Biochemist: The target is mammalian 5-hydroxyisourate hydrolase.

Target sequence: MESKSSPLTTHVLDTASGLPAQGLCLRLSRLEDLTQQWTELRKSYTDPDGRCPGLLTAGQMKPGIYKLSFDTEAYWMKRGQESFYPYVEVVFTIAKETQKFHVPLLLSPWSYTTYRGS

Starting antibody Fv: VH: EVQLVQSGAEVKKPGESLKISCKGSGYNFAIHWLGWVRQMPGKGLEWMGDIFPLVSFTTYSEKFKVQVTISADKSISTAYLQWSSLKASDTAMYYCARGLEYDGDGMTKAFAYWGQGTLVTVSS VL: DIVMTQTPLSLSVTPGQPASISCRSSQSFSEESAKRYLHWYLQKPGQSPQLLIYKLSNRASGVPDRFSGSGSGTDFTLKISRVEAEDVGVYYCSQTLNLRTTFGQGTKVEIK

Folding the sequences together gives this model.
């Protein structure tokens, strides 16, 4: 029940291969108001479907500014591909802890696209 | 009310070009996958390909990837299926379809919304 | 591409009796993949296809509870506990793994 309603999800598509991006390292961070520094909440890797189950649980989500950081250079290096971006970061605001967000990433070596899915 | 409204029936000759359309309404067209499905007379369903309109990213069935072009115009919420040279074997009903929204990305592609179909008849 | 093979291809059922349609995939689905990418459709005579079951076992909106989906690995089943006259049509299984869709060849259900 709680896993079905995960408040923050992502899904990464490798648009060069046309497949989900498996094994992409990502980190979720939250901005601390007082210090203006990022606190890492989770480090994980995308699964074979390009998803990251359990990225954030309902009890962990607080209003604030969050960042998803994707280690895209390492991903492309394993595939013998140069890329323009050393990493990709997506910064967004969660205004209410009851909100749910889907933050997908469409990734290629020379471009990326994200959008709010919900 | 998600709605997919397709262009009308077509009668064409072999060798002619054709572009049929599917207009989506009642949802954010740019961020949902839209697929095309062929049904030949008396036959089953065949997936032809999909498009993610935001970035015009397409995925084609191997059978159809050199036969047709899938495109979209986000400004008018319309997807297209296009042939440069029709064959008699292209005579079929063509459906567009959009998936249910799961996790907001529609990648599951369970097609819950279907157009009414466009009948294409190609005969000499 | 993953081939989906349906059996039987045609089914004649007495009203009120159960019906079962099998769908076999050419490659195995993990439990997680099946619960995400296995679907069933019904196409009634003269109509566009309609979603019946999605994500292995979830009924689409408006679908009666006499329809159920299940399966694992390579073997998937749609069951109709009591067939009614409005259930006639062609049933298709479908998979959508890795951004590619395939349909089974269809099973025509008729009332005898």
């Amino acid at each position: 029940m709680e896993s079905k309603s995960s408040p923050l999800t992502t899904h990464v598509l490798d648009t060069a291969s046309g497949l989900p991006a498996q094994g992409l390292c990502l980190r979720l961070s939250r901005l601390e108001d007082l210090t203006q520094q990022w606190t890492e909440l989770r480090k994980s890797y995308t699964d074979p479907d390009g998803r990251c189950p359990g990225l954030l649980t309902a009890g962990q989500m607080k209003p604030g500014i969050y960042k998803l950081s994707f280690d895209t250079e390492a991903y492309w290096m394993k595939r013998g591909q140069e890329s323009f971006y050393p990493y990709v970061e997506v910064v967004f605001t969660i205004a209410k802890e009851t909100q749910k967000f889907h933050v997908p990433l469409l990734l290629s070596p020379w471009s990326y696209t994200t959008y709010r899915g919900s | 009310e998600v709605q997919l409204v397709q262009s009308g029936a077509e009668v064409k000759k072999p060798g002619e070009s054709l572009k049929i359309s599917c207009k989506g309404s009642g949802y954010n067209f740019a961020i949902h996958w839209l697929g095309w499905v062929r049904q030949m007379p008396g036959k089953g369903l065949e997936w032809m390909g999909d498009i993610f309109p935001l970035v015009s990213f397409t995925t084609y069935s191997e059978k159809f990837k050199v036969q047709v072009t899938i495109s979209a115009d986000k400004s008018i919420s319309t997807a297209y299926l296009q042939w440069s040279s029709l064959k008699a074997s292209d005579t079929a009903m063509y459906y567009c379809a959009r998936g249910l929204e799961y996790d907001g990305d529609g990648m599951t592609k369970a097609f819950a919304y279907w157009g009414q179909g466009t009948l294409v008849t190609v005969s000499s | 591409d993953i081939v989906m093979t349906q059996t039987p291809l045609s089914l004649s059922v007495t009203p009120g009796q159960p019906a079962s349609i099998s769908c076999r995939s050419s490659q195995s689905f993990s439990e997680e993949s099946a619960k995400r990418y296995l679907h069933w459709y019904l196409q009634k005579p003269g109509q566009s296809p309609q979603l019946l079951i999605y994500k292995l076992s979830n009924r689409a909106s408006g679908v009666p509870d006499r329809f159920s989906g299940s399966g694992s690995g390579t073997d998937f089943t749609l069951k109709i506990s009591r067939v009614e006259a409005e259930d006639v049509g062609v049933y298709y299984c479908s998979q959508t793994l890795n951004l590619r869709t395939t349909f089974g060849q269809g099973t025509k259900v008729e009332i005898k």

All structures and binding changes here are computed predictions, not measurements.

With each chain numbered sequentially, what do heavy F57A and D103F do?

Structural biologist: They are predicted to destabilize the complex severely. Heavy Phe57 in CDR-H2 rests against target Thr15 and Gly18, while heavy Asp103 in CDR-H3 has no consistent partner. The candidate cannot be placed reliably, so its contacts are unknown. Alanine may give up useful packing, or the new phenylalanine may crowd the interface, but I cannot separate the two. The starting design remains the incumbent.

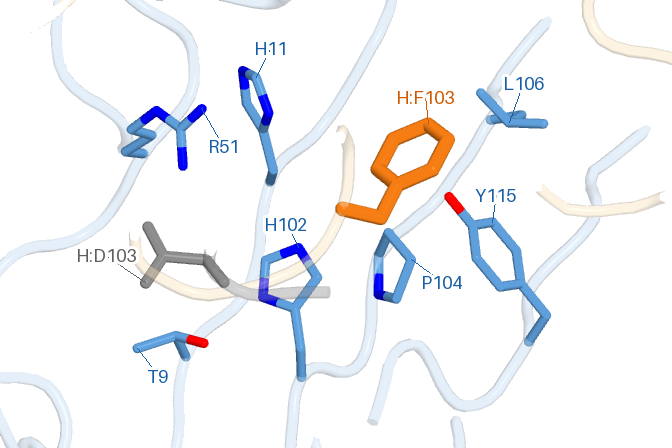
Heavy D103F is overlaid on the earlier pose, with the old side chain gray, the new one orange, and target residues including His11, Arg51 and His102 blue. Throughout, dashed lines are the polar contacts of just the one model drawn; only those that persist from model to model count as bonds in the text.

Biochemist: How about heavy W33F with light F29L?

Structural biologist: This candidate is predicted to bind more tightly, and both substitutions carry forward. Heavy Trp33 in CDR-H1 only grazes target Leu13, whereas phenylalanine packs against it. The smaller ring may fit this nonpolar spot more comfortably. Light residue 29 has no lasting target contact in either form, though an indirect contribution is possible. Elsewhere, heavy Ile31 gains packing with target Gly117, and heavy Val55 loses it with target Leu106.

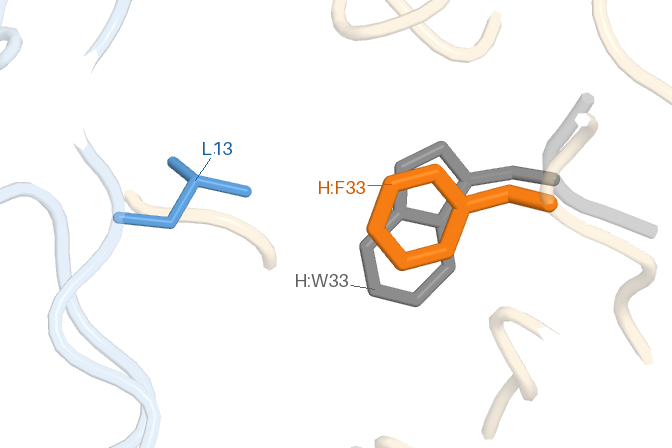
Heavy W33F is shown with target Leu13.

Biochemist: What happens with light L97K and N98R?

Structural biologist: The pair scores far below the incumbent and is dropped. In CDR-L3, light Leu97 has no regular target partner, and light Asn98 brushes target Gly18, Leu19, Pro20 and Pro48. Afterward, no trustworthy binding arrangement emerges. A long, charged arginine might fit poorly against that largely nonpolar patch, but this candidate alone cannot assign the blame.

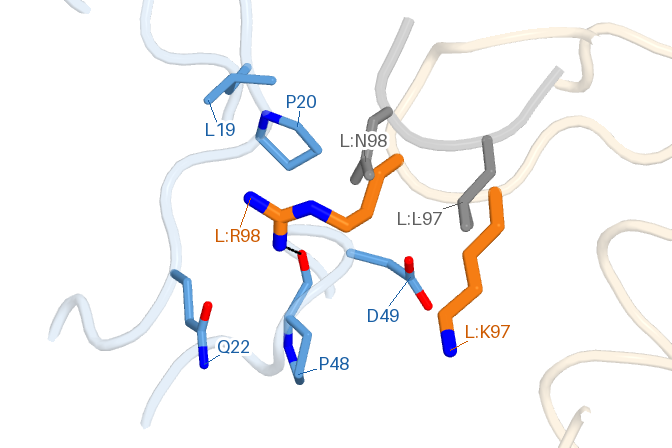
Light N98R and L97K appear with target Leu19, Pro20, Gln22, Pro48 and Asp49.

Biochemist: And light Y37E on its own?

Structural biologist: It is computed to be highly unfavorable, so the incumbent stays. Light Tyr37 in CDR-L1 hydrogen-bonds to target Asp49 and Arg51 and lies against that aspartate. With glutamate, the antibody has no dependable placement. An acid might seem a good partner for the arginine, but it probably also repels the aspartate, and it sacrifices the ring's packing surface.

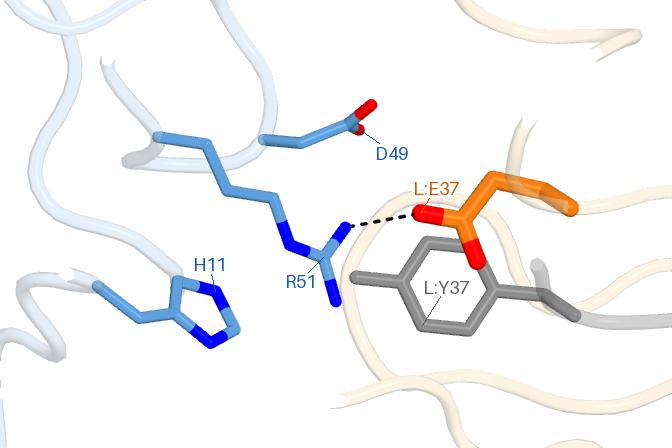
Light Y37E is drawn with target His11, Asp49 and Arg51.

Biochemist: What does heavy T59V do?

Structural biologist: It is predicted to stabilize the complex and joins the incumbent. Heavy Thr59 in CDR-H2 makes no persistent target contact, while valine just reaches target Gly18. Replacing a hydroxyl with a methyl keeps the branched shape and may suit a partly covered site.

The effect could also come through other residues. Light Arg100 gains a hydrogen bond to the backbone of target Gly18, and the backbone of heavy Asp105 gains one to target Arg51. Meanwhile, packing is lost between heavy Asp105 and target His102, and between heavy Met107 and target His11.

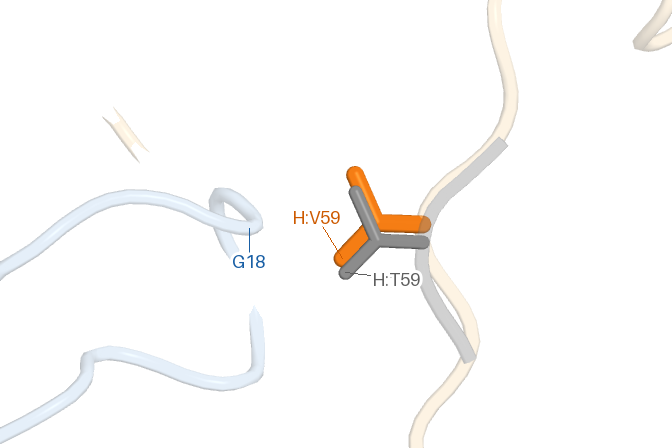
Heavy T59V is shown with target Gly18.

Biochemist: Where do heavy N28D and A110Q leave things?

Structural biologist: The candidate is superior by the score and becomes the incumbent. Neither position, in CDR-H1 and CDR-H3 respectively, holds a target contact before or after, so direct interactions do not explain the gain.

The loops may settle differently. Heavy Val55 regains target Leu106, heavy Phe57 reaches target Leu13, and heavy Gly104 forms a hydrogen bond with target Ser118, backbone to backbone. Target Arg51 loses its bond to the heavy Asp105 backbone, but it also parts from light Arg36, which may ease repulsion between their positive charges.

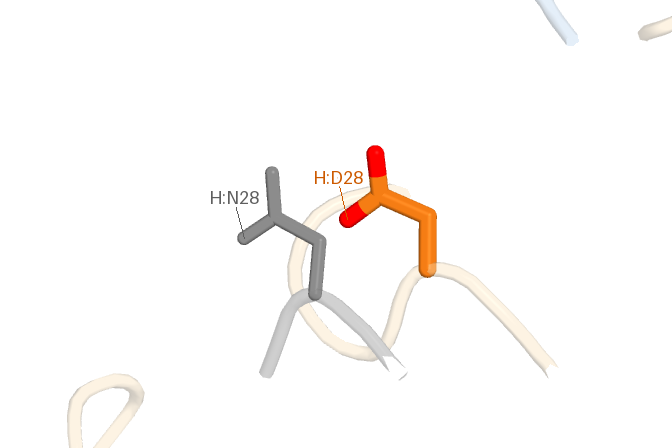
Heavy N28D is shown with no target residue near enough to draw.

Biochemist: What about heavy I31W together with light L99F?

Structural biologist: That candidate is predicted to bind much more weakly, and neither substitution is kept. Heavy Ile31 in CDR-H1 sits against target Tyr115, and light Leu99 in CDR-L3 nestles among target Leu13, Leu19 and Pro20. With both aromatics present, the binding geometry becomes uncertain. These sites already have hydrophobic partners, so I suspect that at least one lacks room for a rigid ring.

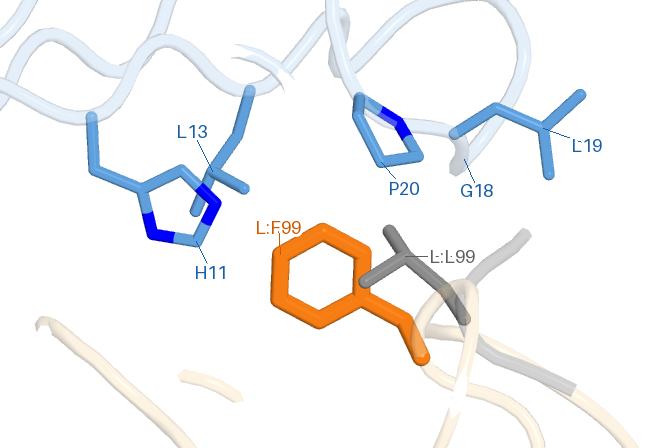
Light L99F appears with target His11, Leu13, Gly18, Leu19 and Pro20.

Biochemist: How does heavy Y102D fare?

Structural biologist: It scores about level with the incumbent and is not adopted. Heavy Tyr102 in CDR-H3 has no settled target contact, and aspartate only skims target Arg51. Heavy Glu101 gains a hydrogen bond to target Ser118. Light Arg36 switches its salt bridge from target Asp47 to Asp49, and comes near the like charge of target Arg51 again. These gains and costs may cancel.

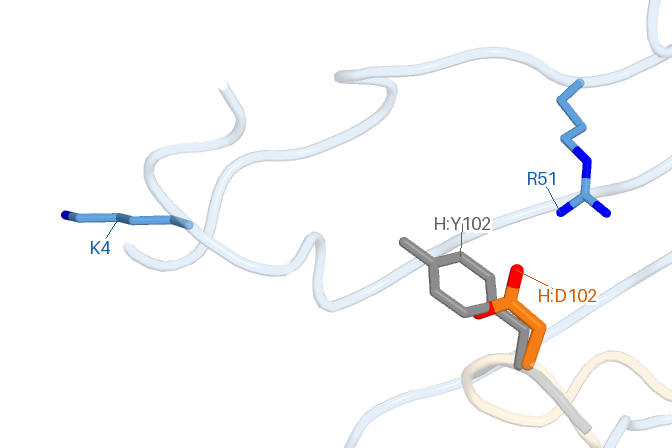
Heavy Y102D is drawn with target Lys4 and Arg51.

Biochemist: And heavy Y102D combined with light L97K?

Structural biologist: Together they are computed to be favorable, and both enter the incumbent. Where the tyrosine has no regular partner, heavy Asp102 now hydrogen-bonds to target Ser3, and heavy Glu101 again bonds to target Ser118. Light residue 97 has no sustained target contact as leucine or lysine.

Because heavy Y102D alone is neutral, the lysine appears to make the difference in this setting, perhaps through loop shape or longer-range electrostatics. That also makes light N98R the likelier source of trouble in the earlier pairing, although the background differs.

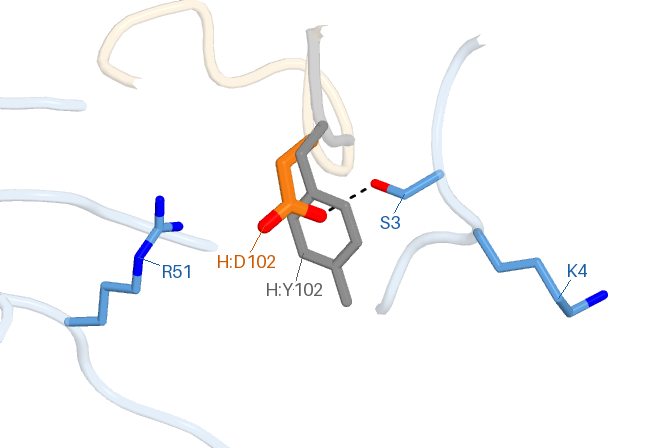
Heavy Y102D is shown with target Ser3, Lys4 and Arg51.

Biochemist: What comes of heavy D105E?

Structural biologist: It is far inferior by the score, so aspartate stays. Heavy Asp105 in CDR-H3 packs against and hydrogen-bonds to target His11 and His102, and forms a salt bridge with target Arg51. Glutamate makes only glancing contact with those residues. Light Arg36 also loses its salt bridge to target Asp47 and its packing with Asp49, leaning on target Arg51 instead. The charge is unchanged, so the extra methylene probably moves the carboxylate out of a closely fitted polar site.

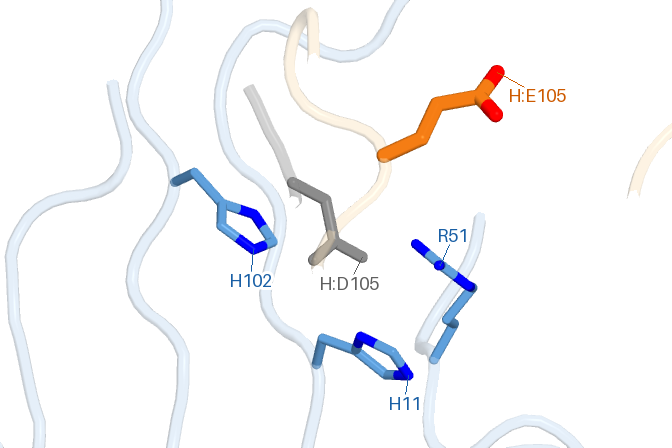
Heavy D105E appears with target His11, Arg51 and His102.

Biochemist: What is the result for heavy L100D?

Structural biologist: It is predicted to destabilize the complex greatly and is set aside. Neither leucine nor aspartate at this CDR-H3 position engages the target consistently, so the contacts offer no explanation. One possibility is that leucine supports the loop from within, where a charge would be costly to bury.

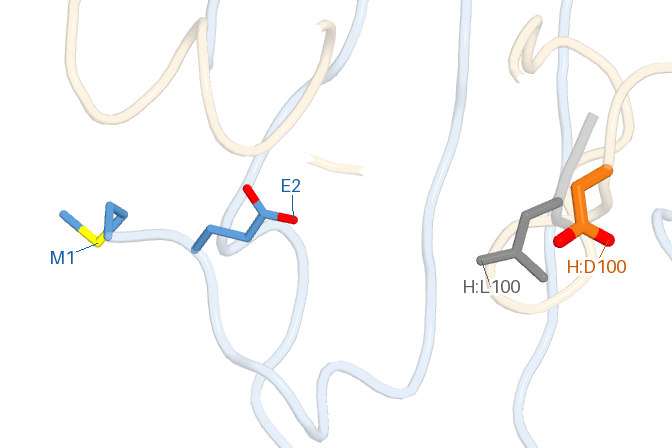
Heavy L100D is drawn with target Met1 and Glu2.

Biochemist: How do heavy F57Y and light S61R compare with the incumbent?

Structural biologist: They score far below it and are not retained. Heavy Tyr57 preserves the phenylalanine's packing with target Leu13, Thr15 and Gly18, and adds a hydrogen bond to that glycine's backbone. Light residue 61, in CDR-L2, has no stable target contact either way. Those contacts do not account for the drop. Stripping water from the hydroxyl may cost more than the bond repays, or the arginine may act indirectly.

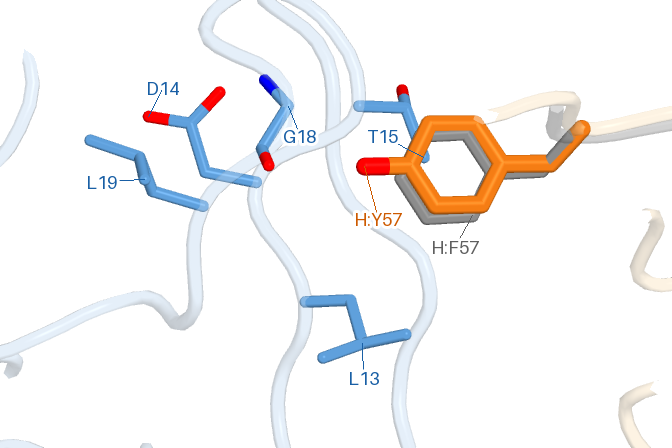
Heavy F57Y is shown with target Leu13, Asp14, Thr15, Gly18 and Leu19.

Biochemist: What about heavy F33W with heavy G104D?

Structural biologist: This candidate is predicted to bind far more weakly, leaving the incumbent in place. Restoring heavy Trp33 reduces the packing with target Leu13 to a light touch. Heavy Gly104's backbone bond to target Ser118 gives way to bonds from the Asp104 backbone to target Thr9 and His102.

Other contacts appear, including a hydrogen bond from light Tyr37 to target Arg51. However, heavy Glu101 loses its bond to target Ser118, heavy Asp105 its bond to target His11, and heavy Val55 its packing with target Leu106. Glycine may allow a loop shape that aspartate resists, though the tryptophan could share responsibility.

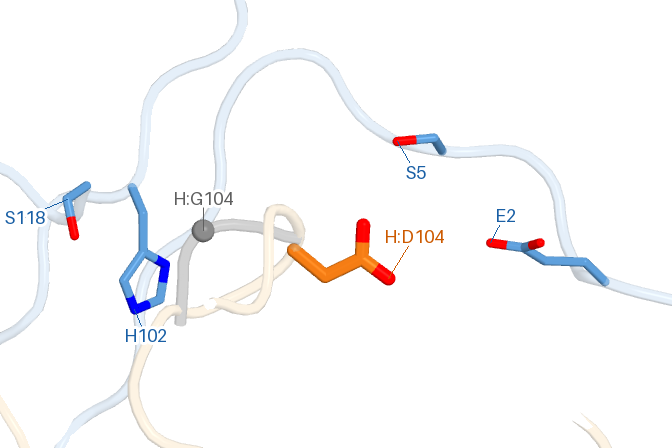
Heavy G104D appears with target Glu2, Ser5, His102 and Ser118.

Biochemist: What does heavy D28N do?

Structural biologist: It scores about the same as the incumbent, which keeps aspartate. Neither side chain has a lasting target partner. Since undoing heavy N28D matters so little here, its companion, heavy A110Q, is the more plausible source of their joint gain.

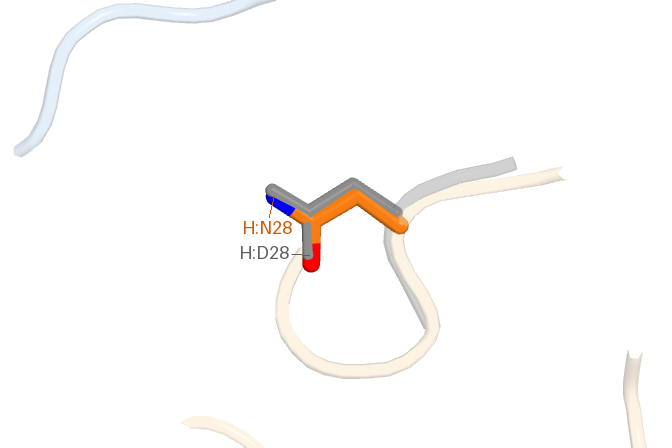
Heavy D28N is shown without target residues, as none lies close enough.

Biochemist: And heavy E101T with heavy M107L?

Structural biologist: The pair is computed to be unfavorable and is not carried forward. In CDR-H3, heavy Glu101 hydrogen-bonds to target Ser118, which the shorter threonine scarcely reaches. Heavy Met107 spreads across target His11, Leu13, Pro104, Leu106 and Tyr115, whereas leucine loses the proline and tyrosine. Reach seems useful at both positions, but either substitution could be responsible.

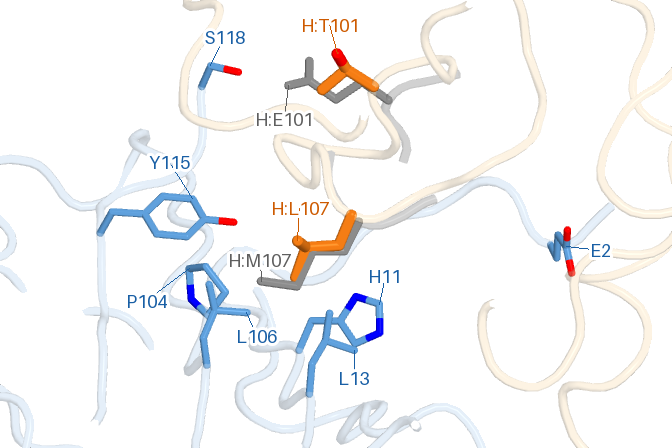
Heavy M107L and E101T are drawn with target residues including Leu13, Pro104, Tyr115 and Ser118.

Biochemist: Which design is best overall?

Structural biologist: The incumbent carrying heavy N28D, W33F, T59V, Y102D and A110Q, with light F29L and L97K. It is predicted to bind much more tightly than the start, and its interface is modelled with confidence.

Final sequence: VH: EVQLVQSGAEVKKPGESLKISCKGSGYDFAIHFLGWVRQMPGKGLEWMGDIFPLVSFTVYSEKFKVQVTISADKSISTAYLQWSSLKASDTAMYYCARGLEDDGDGMTKQFAYWGQGTLVTVSS VL: DIVMTQTPLSLSVTPGQPASISCRSSQSLSEESAKRYLHWYLQKPGQSPQLLIYKLSNRASGVPDRFSGSGSGTDFTLKISRVEAEDVGVYYCSQTKNLRTTFGQGTKVEIK

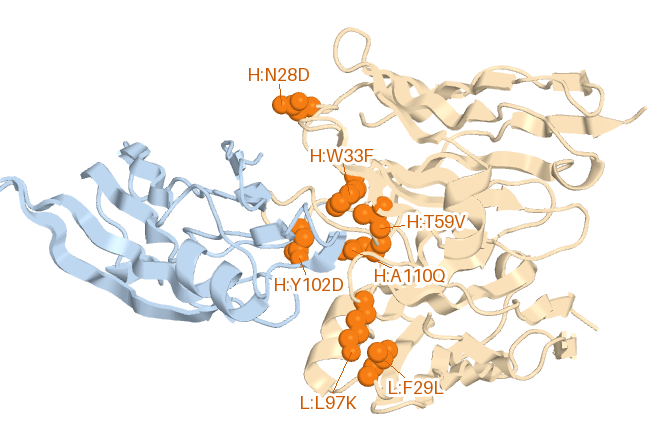
The whole final complex shows the target in pale blue and the antibody in pale orange, with side chains that differ from the start as orange spheres.

Biochemist: So what does this target want from a binder?

Structural biologist: The predictions favor well-fitted hydrophobic side chains over target Leu13, Leu106 and Tyr115: phenylalanines at heavy 33, 52 and 57, aliphatic residues at heavy 31, 54 and 55 and light 99, and a long, flexible methionine at heavy 107.

In the polar region, they favor the short acid heavy Asp105 against target His11, His102 and Arg51, with light Arg36 and Tyr37 facing target Asp47 and Asp49. Heavy Glu101 and Gly104 hold target Ser118, and light Arg100 bonds to target Gly18. Heavy Val59 and Leu100, and probably heavy Gln110 and light Lys97, are preferred despite little direct contact.

They argue against lengthening heavy Asp105 or placing an acid at light 37 or heavy 100. Less certainly, because those substitutions come in pairs, they also disfavor extra bulk at heavy 31, 33 and 104 or light 98 and 99, and replacing heavy Phe57.